The starting design was a 122-residue nanobody directed against YloU, an alkaline shock family protein from Actinomycetes.

Target sequence: MSTIDQRHAPVNTEPMRQAFAHEAVVAMEADGDIRALGAAITVALCGHWEHDPPCPLAPHHTAAERFGAKIRLRVLFATDPAAEADVRGRIEGALARTGLNGPDGVTTRWQVHSARPSPVREDEAEHAERLVQA

Starting nanobody: QVQLVETGGGLVQAGGSLRLSCAASGNIISNYDVGWYRQAPGKQRELVAAITTNGITYYADSVQGRFTISRDNAKNAVYLQMNSLTPEDTAVYFCNAVGFRTDSGLEVYQYWGQGTQVTVSS

Predicted structure:
């Protein structure tokens, strides 16, 4: 009995991704392009707008829907739990800026009204799993 | 439920003015962000002006400086003052009320009026 001892597998040093969600409400001018919000988040998480999927730090999806002067945002992302706070800080930092310059030199401006962590919803479970595996 | 009724549309000559009203019943309009949208034939509906629950206003570039949105909480109504009208302002104008709640997650409640026609003749 004392001779069985090597139950340890090598420690897995690869990140173990889990899914998370972040939600926000942002005010934007009536003509503002809501796609700028998703672009700003992708730049903050991935470092630039162009790369092969998925984003190395946090594969993600940003849903944006306009309701008058306000836009409802929901970011579904997958990352190592140890990086969750960093990813959320980057999302909030991107939203705390007042805008993003587009490729044609046009600036889209916004003002964040609220941003908070949110649980992954049941209807998001399949999408969340795809992000985890990306 | 919130019911919204627009009034104040009509026919006006270019350079003229109109004031649209959005009156609410069934709930207090001051609890909602309110927007005015317009839709011309063959075009997509577009937001032209909005006022938030705390009184911050937003305008489309095409109407900035000519249109003014305001609230009158005593009358449970929101107004759109439209000055220096041009034929390009001809459209059906719709009032929209939006509420946000965060008690059990972010939820959005949205209501629309039936619209009022504005026609600007040259």
């Amino acid at each position: 009995m004392s001779t069985i001892d090597q139950r340890h597998a090598p420690v897995n040093t690869e990140p173990m991704r889990q899914a998370f969600a972040h939600e926000a409400v942002v005010a934007m001018e009536a003509d503002g392009d809501i796609r700028a919000l998703g672009a700003a988040i992708t730049v903050a998480l991935c470092g630039h707008w162009e790369h092969d999927p998925p984003c190395p730090l946090a594969p993600h999806h940003t849903a944006a829907e306009r309701f008058g002067a306000k836009i409802r945002l929901r970011v579904l992302f997958a990352t190592d739990p140890a990086a969750e706070a960093d990813v959320r800080g980057r999302i909030e930092g991107a939203l705390a800026r007042t805008g993003l310059n587009g490729p044609d030199g046009v600036t889209t401006r916004w003002q964040v009204h609220s941003a908070r962590p949110s649980p992954v919803r049941e209807d998001e479970a399949e999408h969340a799993e795809r992000l985890v595996q990306a | 439920q919130v019911q919204l009724v627009e009034t104040g549309g009509g026919l006006v000559q270019a350079g003229g003015s109109l004031r649209l009203s959005c009156a609410a019943s069934g709930n207090i309009i001051s609890n909602y962000d309110v927007g005015w949208y317009r839709q011309a034939p063959g075009k997509q509906r577009e937001l032209v002006a909005a006022i938030t629950t705390n009184g911050i206003t937003y305008y489309a570039d095409s109407v900035q400086g000519r249109f003014t949105i305001s609230r009158d909480n005593a009358k449970n109504a929101v107004y759109l003052q439209m000055n220096s009208l041009t034929p390009e302002d001809t459209a059906v104008y719709f009032c929209n009320a939006v509420g946000f709640r965060t008690d059990s997650g972010l939820e959005v409640y949205q209501y629309w009026g039936q619209g009022t026609q504005v026609t600007v003749s040259s």

The nanobody sat across target strands and their adjoining loops. Its CDR3 covered target Glu23, Val25, Phe67, Lys70 and Arg72, while CDR2 and the framework met the loops around target Ala30 and Ala69. In CDR1, Asp33 formed a salt bridge with target Lys70. Numbering is sequential along each chain and follows no antibody scheme.

All structures and binding changes were computational predictions, unconfirmed by measurement. Each variant was compared with the parent sequence, the best design at that point.

## Variant 1

Phenylalanine 100 to tyrosine was paired with threonine 102 to arginine in CDR3. Phe100 had rested against target Val25 and Lys70, and Thr102 had grazed Arg116. With both included, the binder was predicted to fall far short of the parent sequence. No reliable pose emerged, leaving the cause unclear.

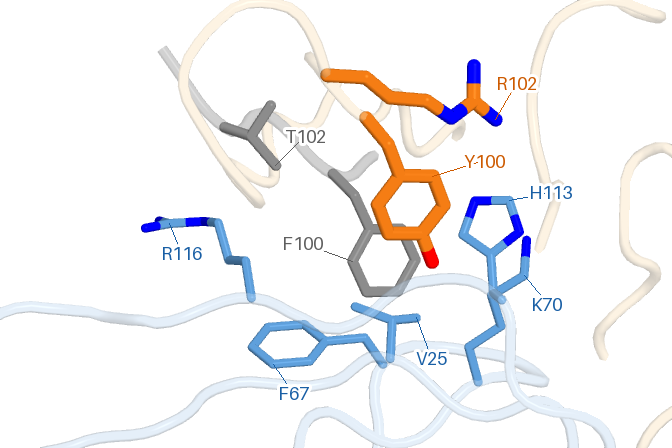
Phenylalanine 100 to tyrosine and threonine 102 to arginine, with old side chains gray, new ones orange, and target residues including Val25, Lys70 and Arg116 blue. Throughout, dashed lines are the polar contacts of just the one model drawn; the text counts only contacts that most of the models share.

## Variant 2

Tyrosine 59 to phenylalanine in CDR2 accompanied leucine 106 to proline in CDR3. Tyr59 had brushed target Ala30, while Leu106 had covered Glu23, Val25 and Arg72. When the pair was modeled, the complex was greatly destabilized. The pose was uncertain; proline may have distorted CDR3, but its effect was not isolated.

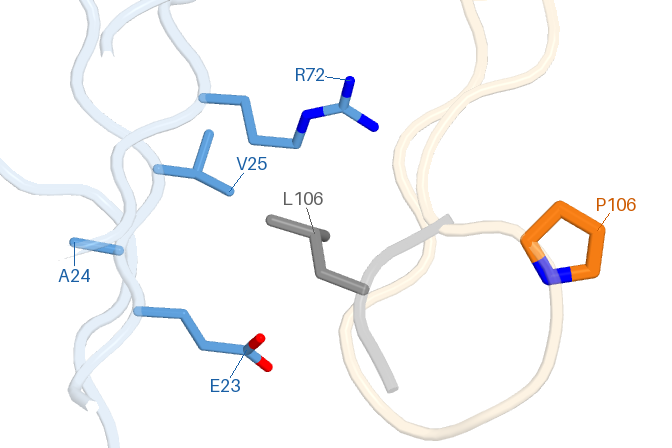
Leucine 106 to proline, overlaid on the parent pose beside target Glu23, Val25 and Arg72.

## Variant 3

Phenylalanine 100 to tryptophan enlarged the ring lying against target Val25 and Lys70. This was predicted to be an affinity-enhancing change, and the variant became the parent sequence. Trp100 kept both contacts and added target Phe67 and Arg72. Its broader ring probably buried more of the aromatic surface and long side-chain stems there.

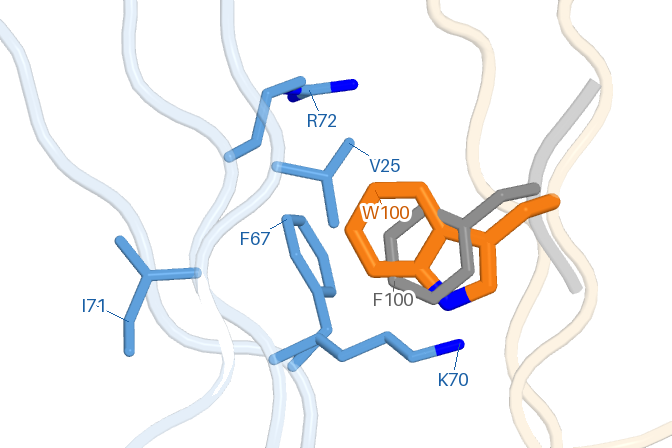
Phenylalanine 100 to tryptophan among target Val25, Phe67, Lys70 and Arg72.

## Variant 4

Threonine 52 to leucine in CDR2 came with leucine 106 to isoleucine. Thr52 had scarcely reached target Lys70, and Leu106 had contacted Glu23, Val25 and Arg72. Together they yielded a tighter predicted binder, and both were carried forward. Leu52 pressed against target Lys70, while Ile106 added contact with Ala24 and a backbone hydrogen bond to Arg72. Better nonpolar fit at either position could explain the gain.

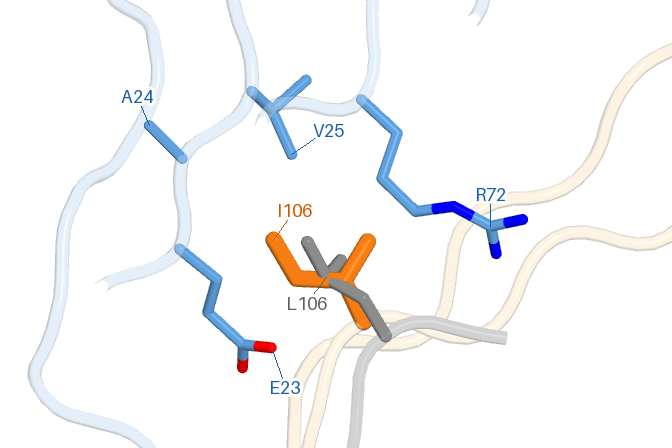
Leucine 106 to isoleucine beside target Glu23, Ala24, Val25 and Arg72.

## Variant 5

Isoleucine 106 to alanine shortened the side chain spanning target Glu23, Ala24, Val25 and Arg72. As long as alanine was present, the binder was expected to underperform the parent sequence. Ala106 only skimmed target Glu23 and Arg72 and lost the backbone hydrogen bond, while contacts elsewhere rearranged. A methyl group was probably too small for this patch.

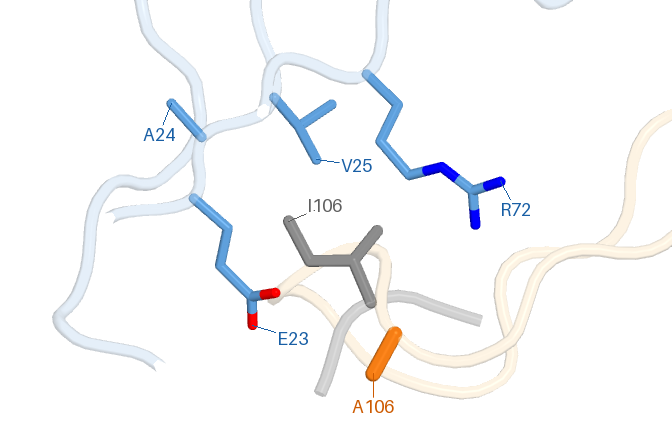
Isoleucine 106 to alanine beside target Glu23, Val25 and Arg72.

## Variant 6

Valine 98 to isoleucine extended a CDR3 residue resting on target Phe67. When it was modeled, the complex was essentially as stable as before, and the parent sequence stayed. Ile98 still met target Phe67, and new contacts elsewhere, including a backbone hydrogen bond from binder Gly105 to target Arg116, brought no clear benefit.

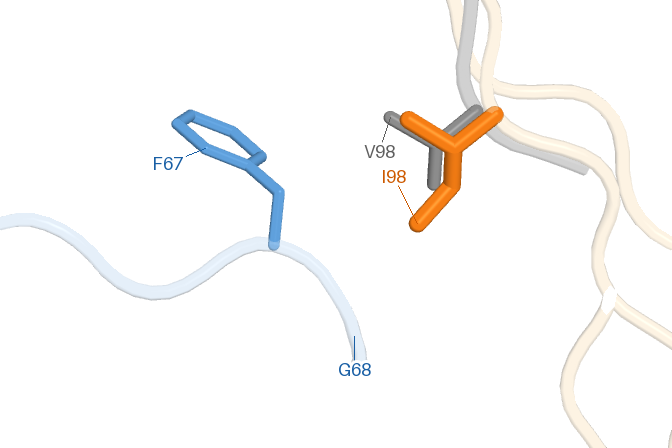
Valine 98 to isoleucine near target Phe67 and Gly68.

## Variant 7

Tyrosine 58 to tryptophan in CDR2 joined valine 108 to methionine in CDR3. Tyr58 had lain against target Met28, Glu29 and Ala69, and Val108 against Phe67 and Arg72. The combination was predicted to be strongly affinity-reducing. It gave no dependable pose, perhaps because one or both larger side chains crowded the interface.

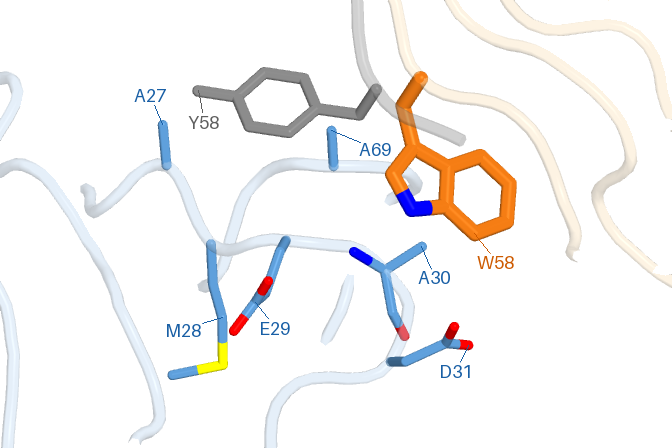
Tyrosine 58 to tryptophan near target Met28, Glu29 and Ala69.

## Variant 8

Leucine 52 to tyrosine was combined with tyrosine 59 to asparagine. Leu52 had leaned on target Lys70, whereas Tyr59 had hardly met Ala30. These substitutions yielded a much looser predicted binder, which could not be placed reliably. Excess bulk at 52 or lost support for CDR2 at 59 might have been responsible.

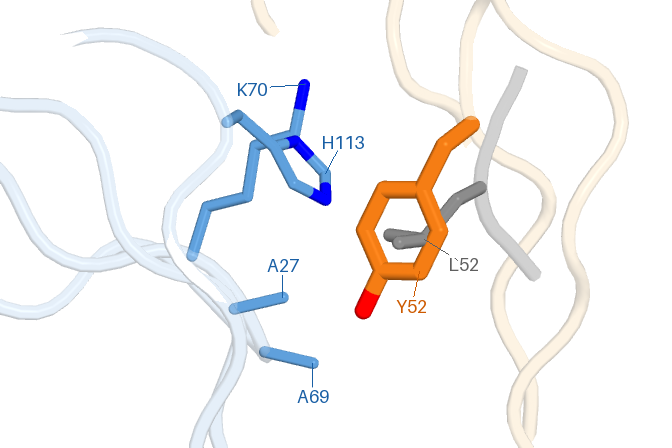
Leucine 52 to tyrosine near target Ala27, Ala69, Lys70 and His113.

## Variant 9

Aspartate 33 to serine accompanied tyrosine 58 to isoleucine. Asp33 had paired with target Lys70, and Tyr58 had contacted Met28, Glu29 and Ala69. With these included, the binder was expected to trail the parent sequence by a wide margin. No convincing pose was found. Serine cannot form a salt bridge, although losing the aromatic ring may also have mattered.

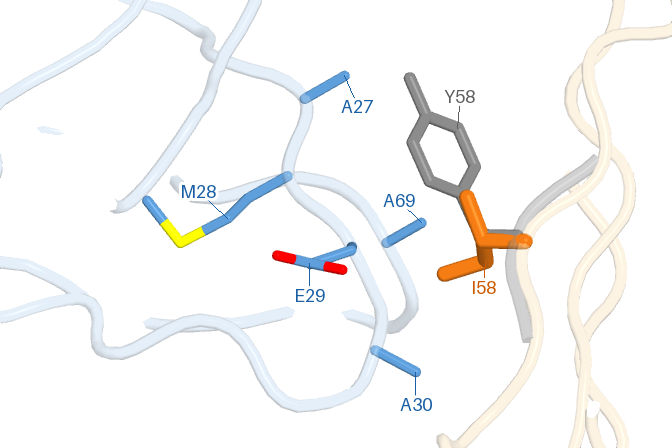
Tyrosine 58 to isoleucine, overlaid on the parent pose near target Met28, Glu29 and Ala69.

## Variant 10

Tyrosine 58 to threonine came with threonine 102 to alanine. Tyr58 had covered target Met28, Glu29 and Ala69, and in this parent Thr102 made a backbone hydrogen bond to Arg116. The modeled complex was severely destabilized. The nanobody shifted, with Thr58 hydrogen bonding to the backbone of target Ala30 and Ala102 making no steady contact. The new bond apparently could not offset the losses.

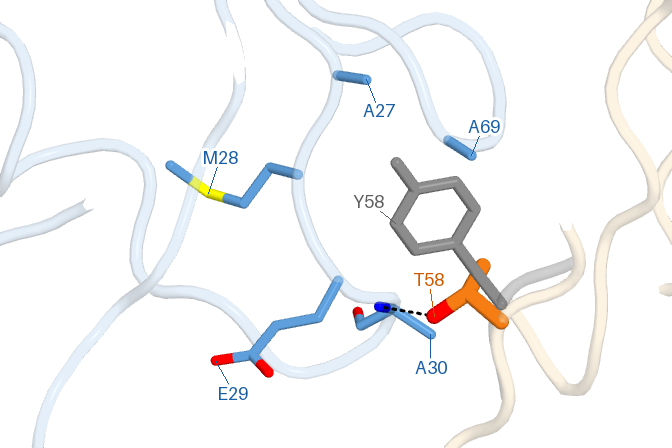
Tyrosine 58 to threonine near target Met28, Glu29, Ala30 and Ala69.

## Variant 11

Isoleucine 106 to valine removed one carbon from the side chain covering target Glu23, Ala24, Val25 and Arg72. This was computed to be an affinity-reducing change. Val106 made backbone hydrogen bonds to target Glu23 and Arg72 but no longer reached Ala24, suggesting that side-chain fit outweighed the added bond.

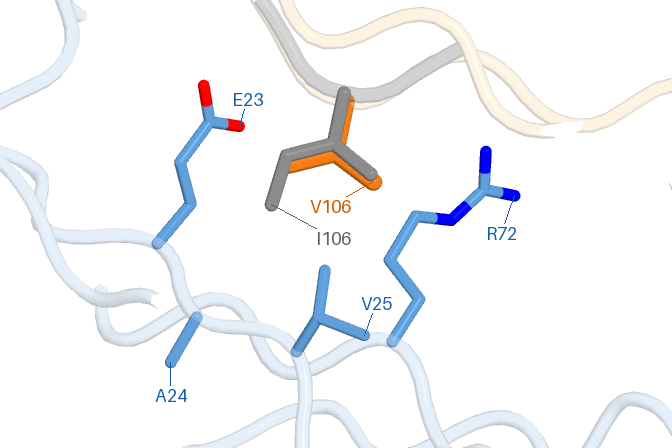
Isoleucine 106 to valine beside target Glu23, Ala24, Val25 and Arg72.

## Variant 12

Glutamate 107 to aspartate and valine 108 to alanine shortened neighboring CDR3 residues. Glu107 had grazed target Arg72, while Val108 had nestled against Phe67 and Arg72. The pair yielded a far looser predicted binder with no well-defined pose. Lost nonpolar packing at 108 was a plausible cause, though it was not tested separately.

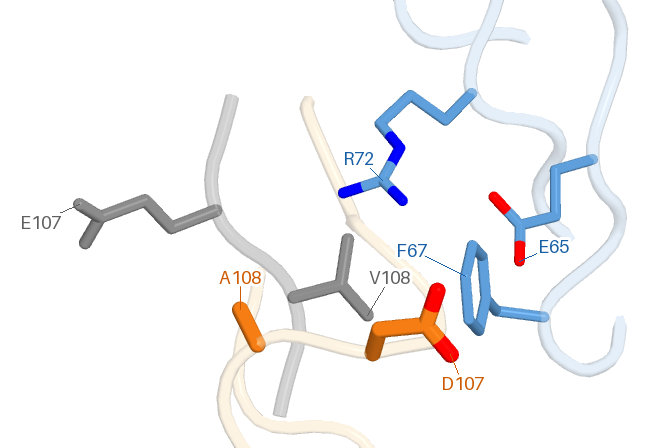
Valine 108 to alanine and glutamate 107 to aspartate, overlaid on the parent pose near target Glu65, Phe67 and Arg72.

## Variant 13

Tryptophan 100 to leucine replaced the ring touching target Val25, Phe67, Lys70 and Arg72. With leucine there, the binder was predicted to underperform the parent sequence badly, and its placement became uncertain. Hydrophobicity alone seemed insufficient at a site that probably needed a broad, flat ring.

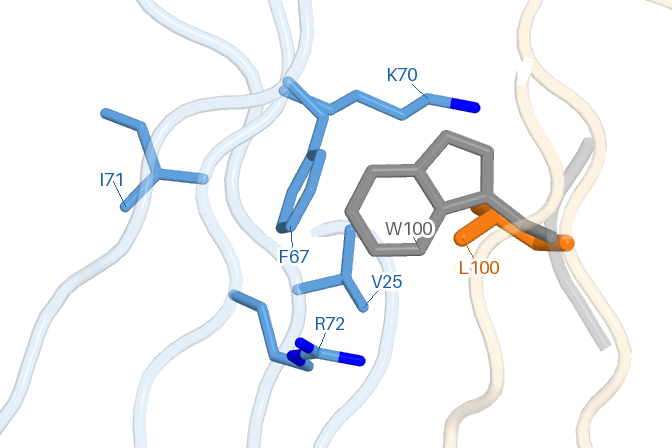
Tryptophan 100 to leucine among target Val25, Phe67, Lys70 and Arg72.

## Variant 14

Tyrosine 58 to isoleucine was paired with isoleucine 106 to glutamate. Tyr58 had met target Met28, Glu29 and Ala69, and Ile106 had spanned Glu23 to Val25 and Arg72. When both were modeled, the complex was greatly destabilized. Ile58 settled against target Glu29 and Ala30, Glu106 merely brushed Arg72, and binder Trp100 lost its Arg72 contact. Repulsion from target Glu23 may have compounded the poorer packing.

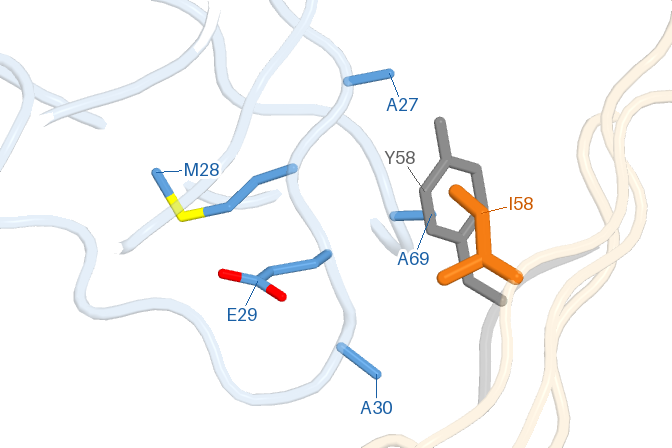
Tyrosine 58 to isoleucine near target Met28, Glu29, Ala30 and Ala69.

## Variant 15

Asparagine 54 to proline altered a CDR2 residue in faint contact with target His113. It was predicted to be a strongly affinity-reducing change. Pro54 made no persistent target contact, while binder Leu52 gained one with target Ala69. These contacts did not explain so large a loss; proline may have strained the loop.

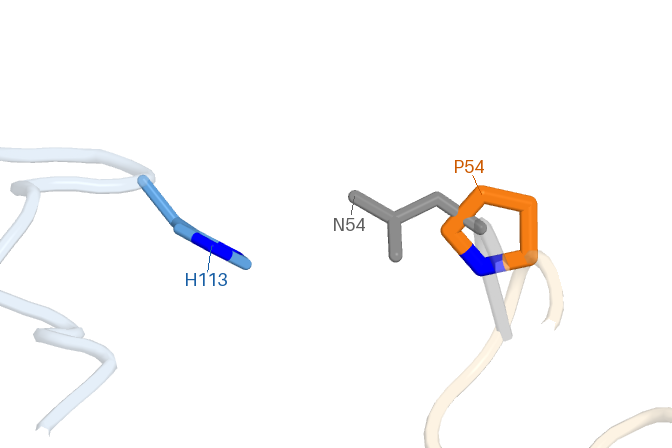
Asparagine 54 to proline near target His113.

## Variant 16

Valine 98 to isoleucine was combined with threonine 102 to leucine. Val98 had rested on target Phe67, and Thr102 had made a backbone hydrogen bond to Arg116. The pair yielded a tighter predicted binder, and both substitutions were kept. Those contacts persisted, and binder Gly105 gained a backbone hydrogen bond to target Arg116. Because Ile98 alone had produced that bond without benefit, Leu102 probably made the difference, alone or with Ile98, although the contacts did not show how.

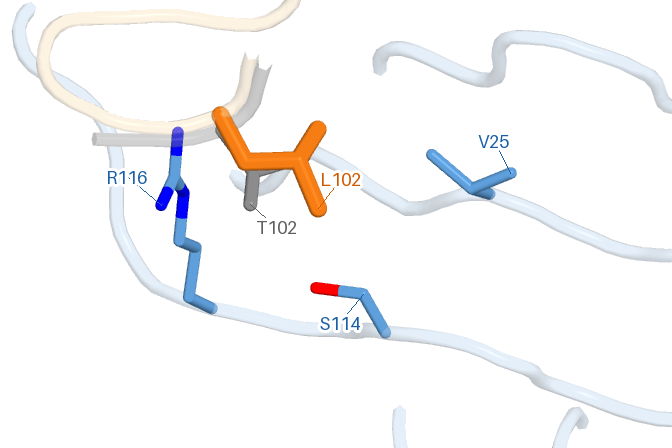
Threonine 102 to leucine near target Val25, Ser114 and Arg116.

## The resulting design

Variant 16 was the best overall and was predicted to bind far better than the starting design. It carried the new residues Leu52, Ile98, Trp100, Leu102 and Ile106.

Final nanobody: QVQLVETGGGLVQAGGSLRLSCAASGNIISNYDVGWYRQAPGKQRELVAAILTNGITYYADSVQGRFTISRDNAKNAVYLQMNSLTPEDTAVYFCNAIGWRLDSGIEVYQYWGQGTQVTVSS

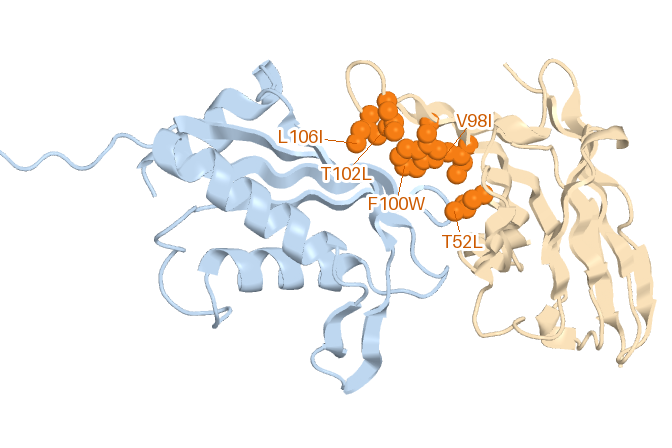
The final complex, with the target pale blue, the binder pale orange, and side chains that differ from the start as orange spheres.

The predictions favored nonpolar CDR3 side chains over target Val25, Phe67, Lys70 and Arg72. The clearest preferences were a large aromatic ring at binder position 100 and isoleucine over smaller residues at 106. Position 98 accepted valine or isoleucine, and leucine at 102 was favored alongside Ile98. Binder Asp33 supplied a negative charge and Leu52 a nonpolar surface for target Lys70, Tyr58 laid a ring against the target loops, and Val108 fitted against target Phe67 and Arg72, though these four were changed only in paired substitutions.

The predictions argued against shrinking binder residue 100 or 106 and against proline at 54. Less directly, they discouraged proline or an acidic residue at 106, removing the charge at 33, and replacing Tyr58 or Val108.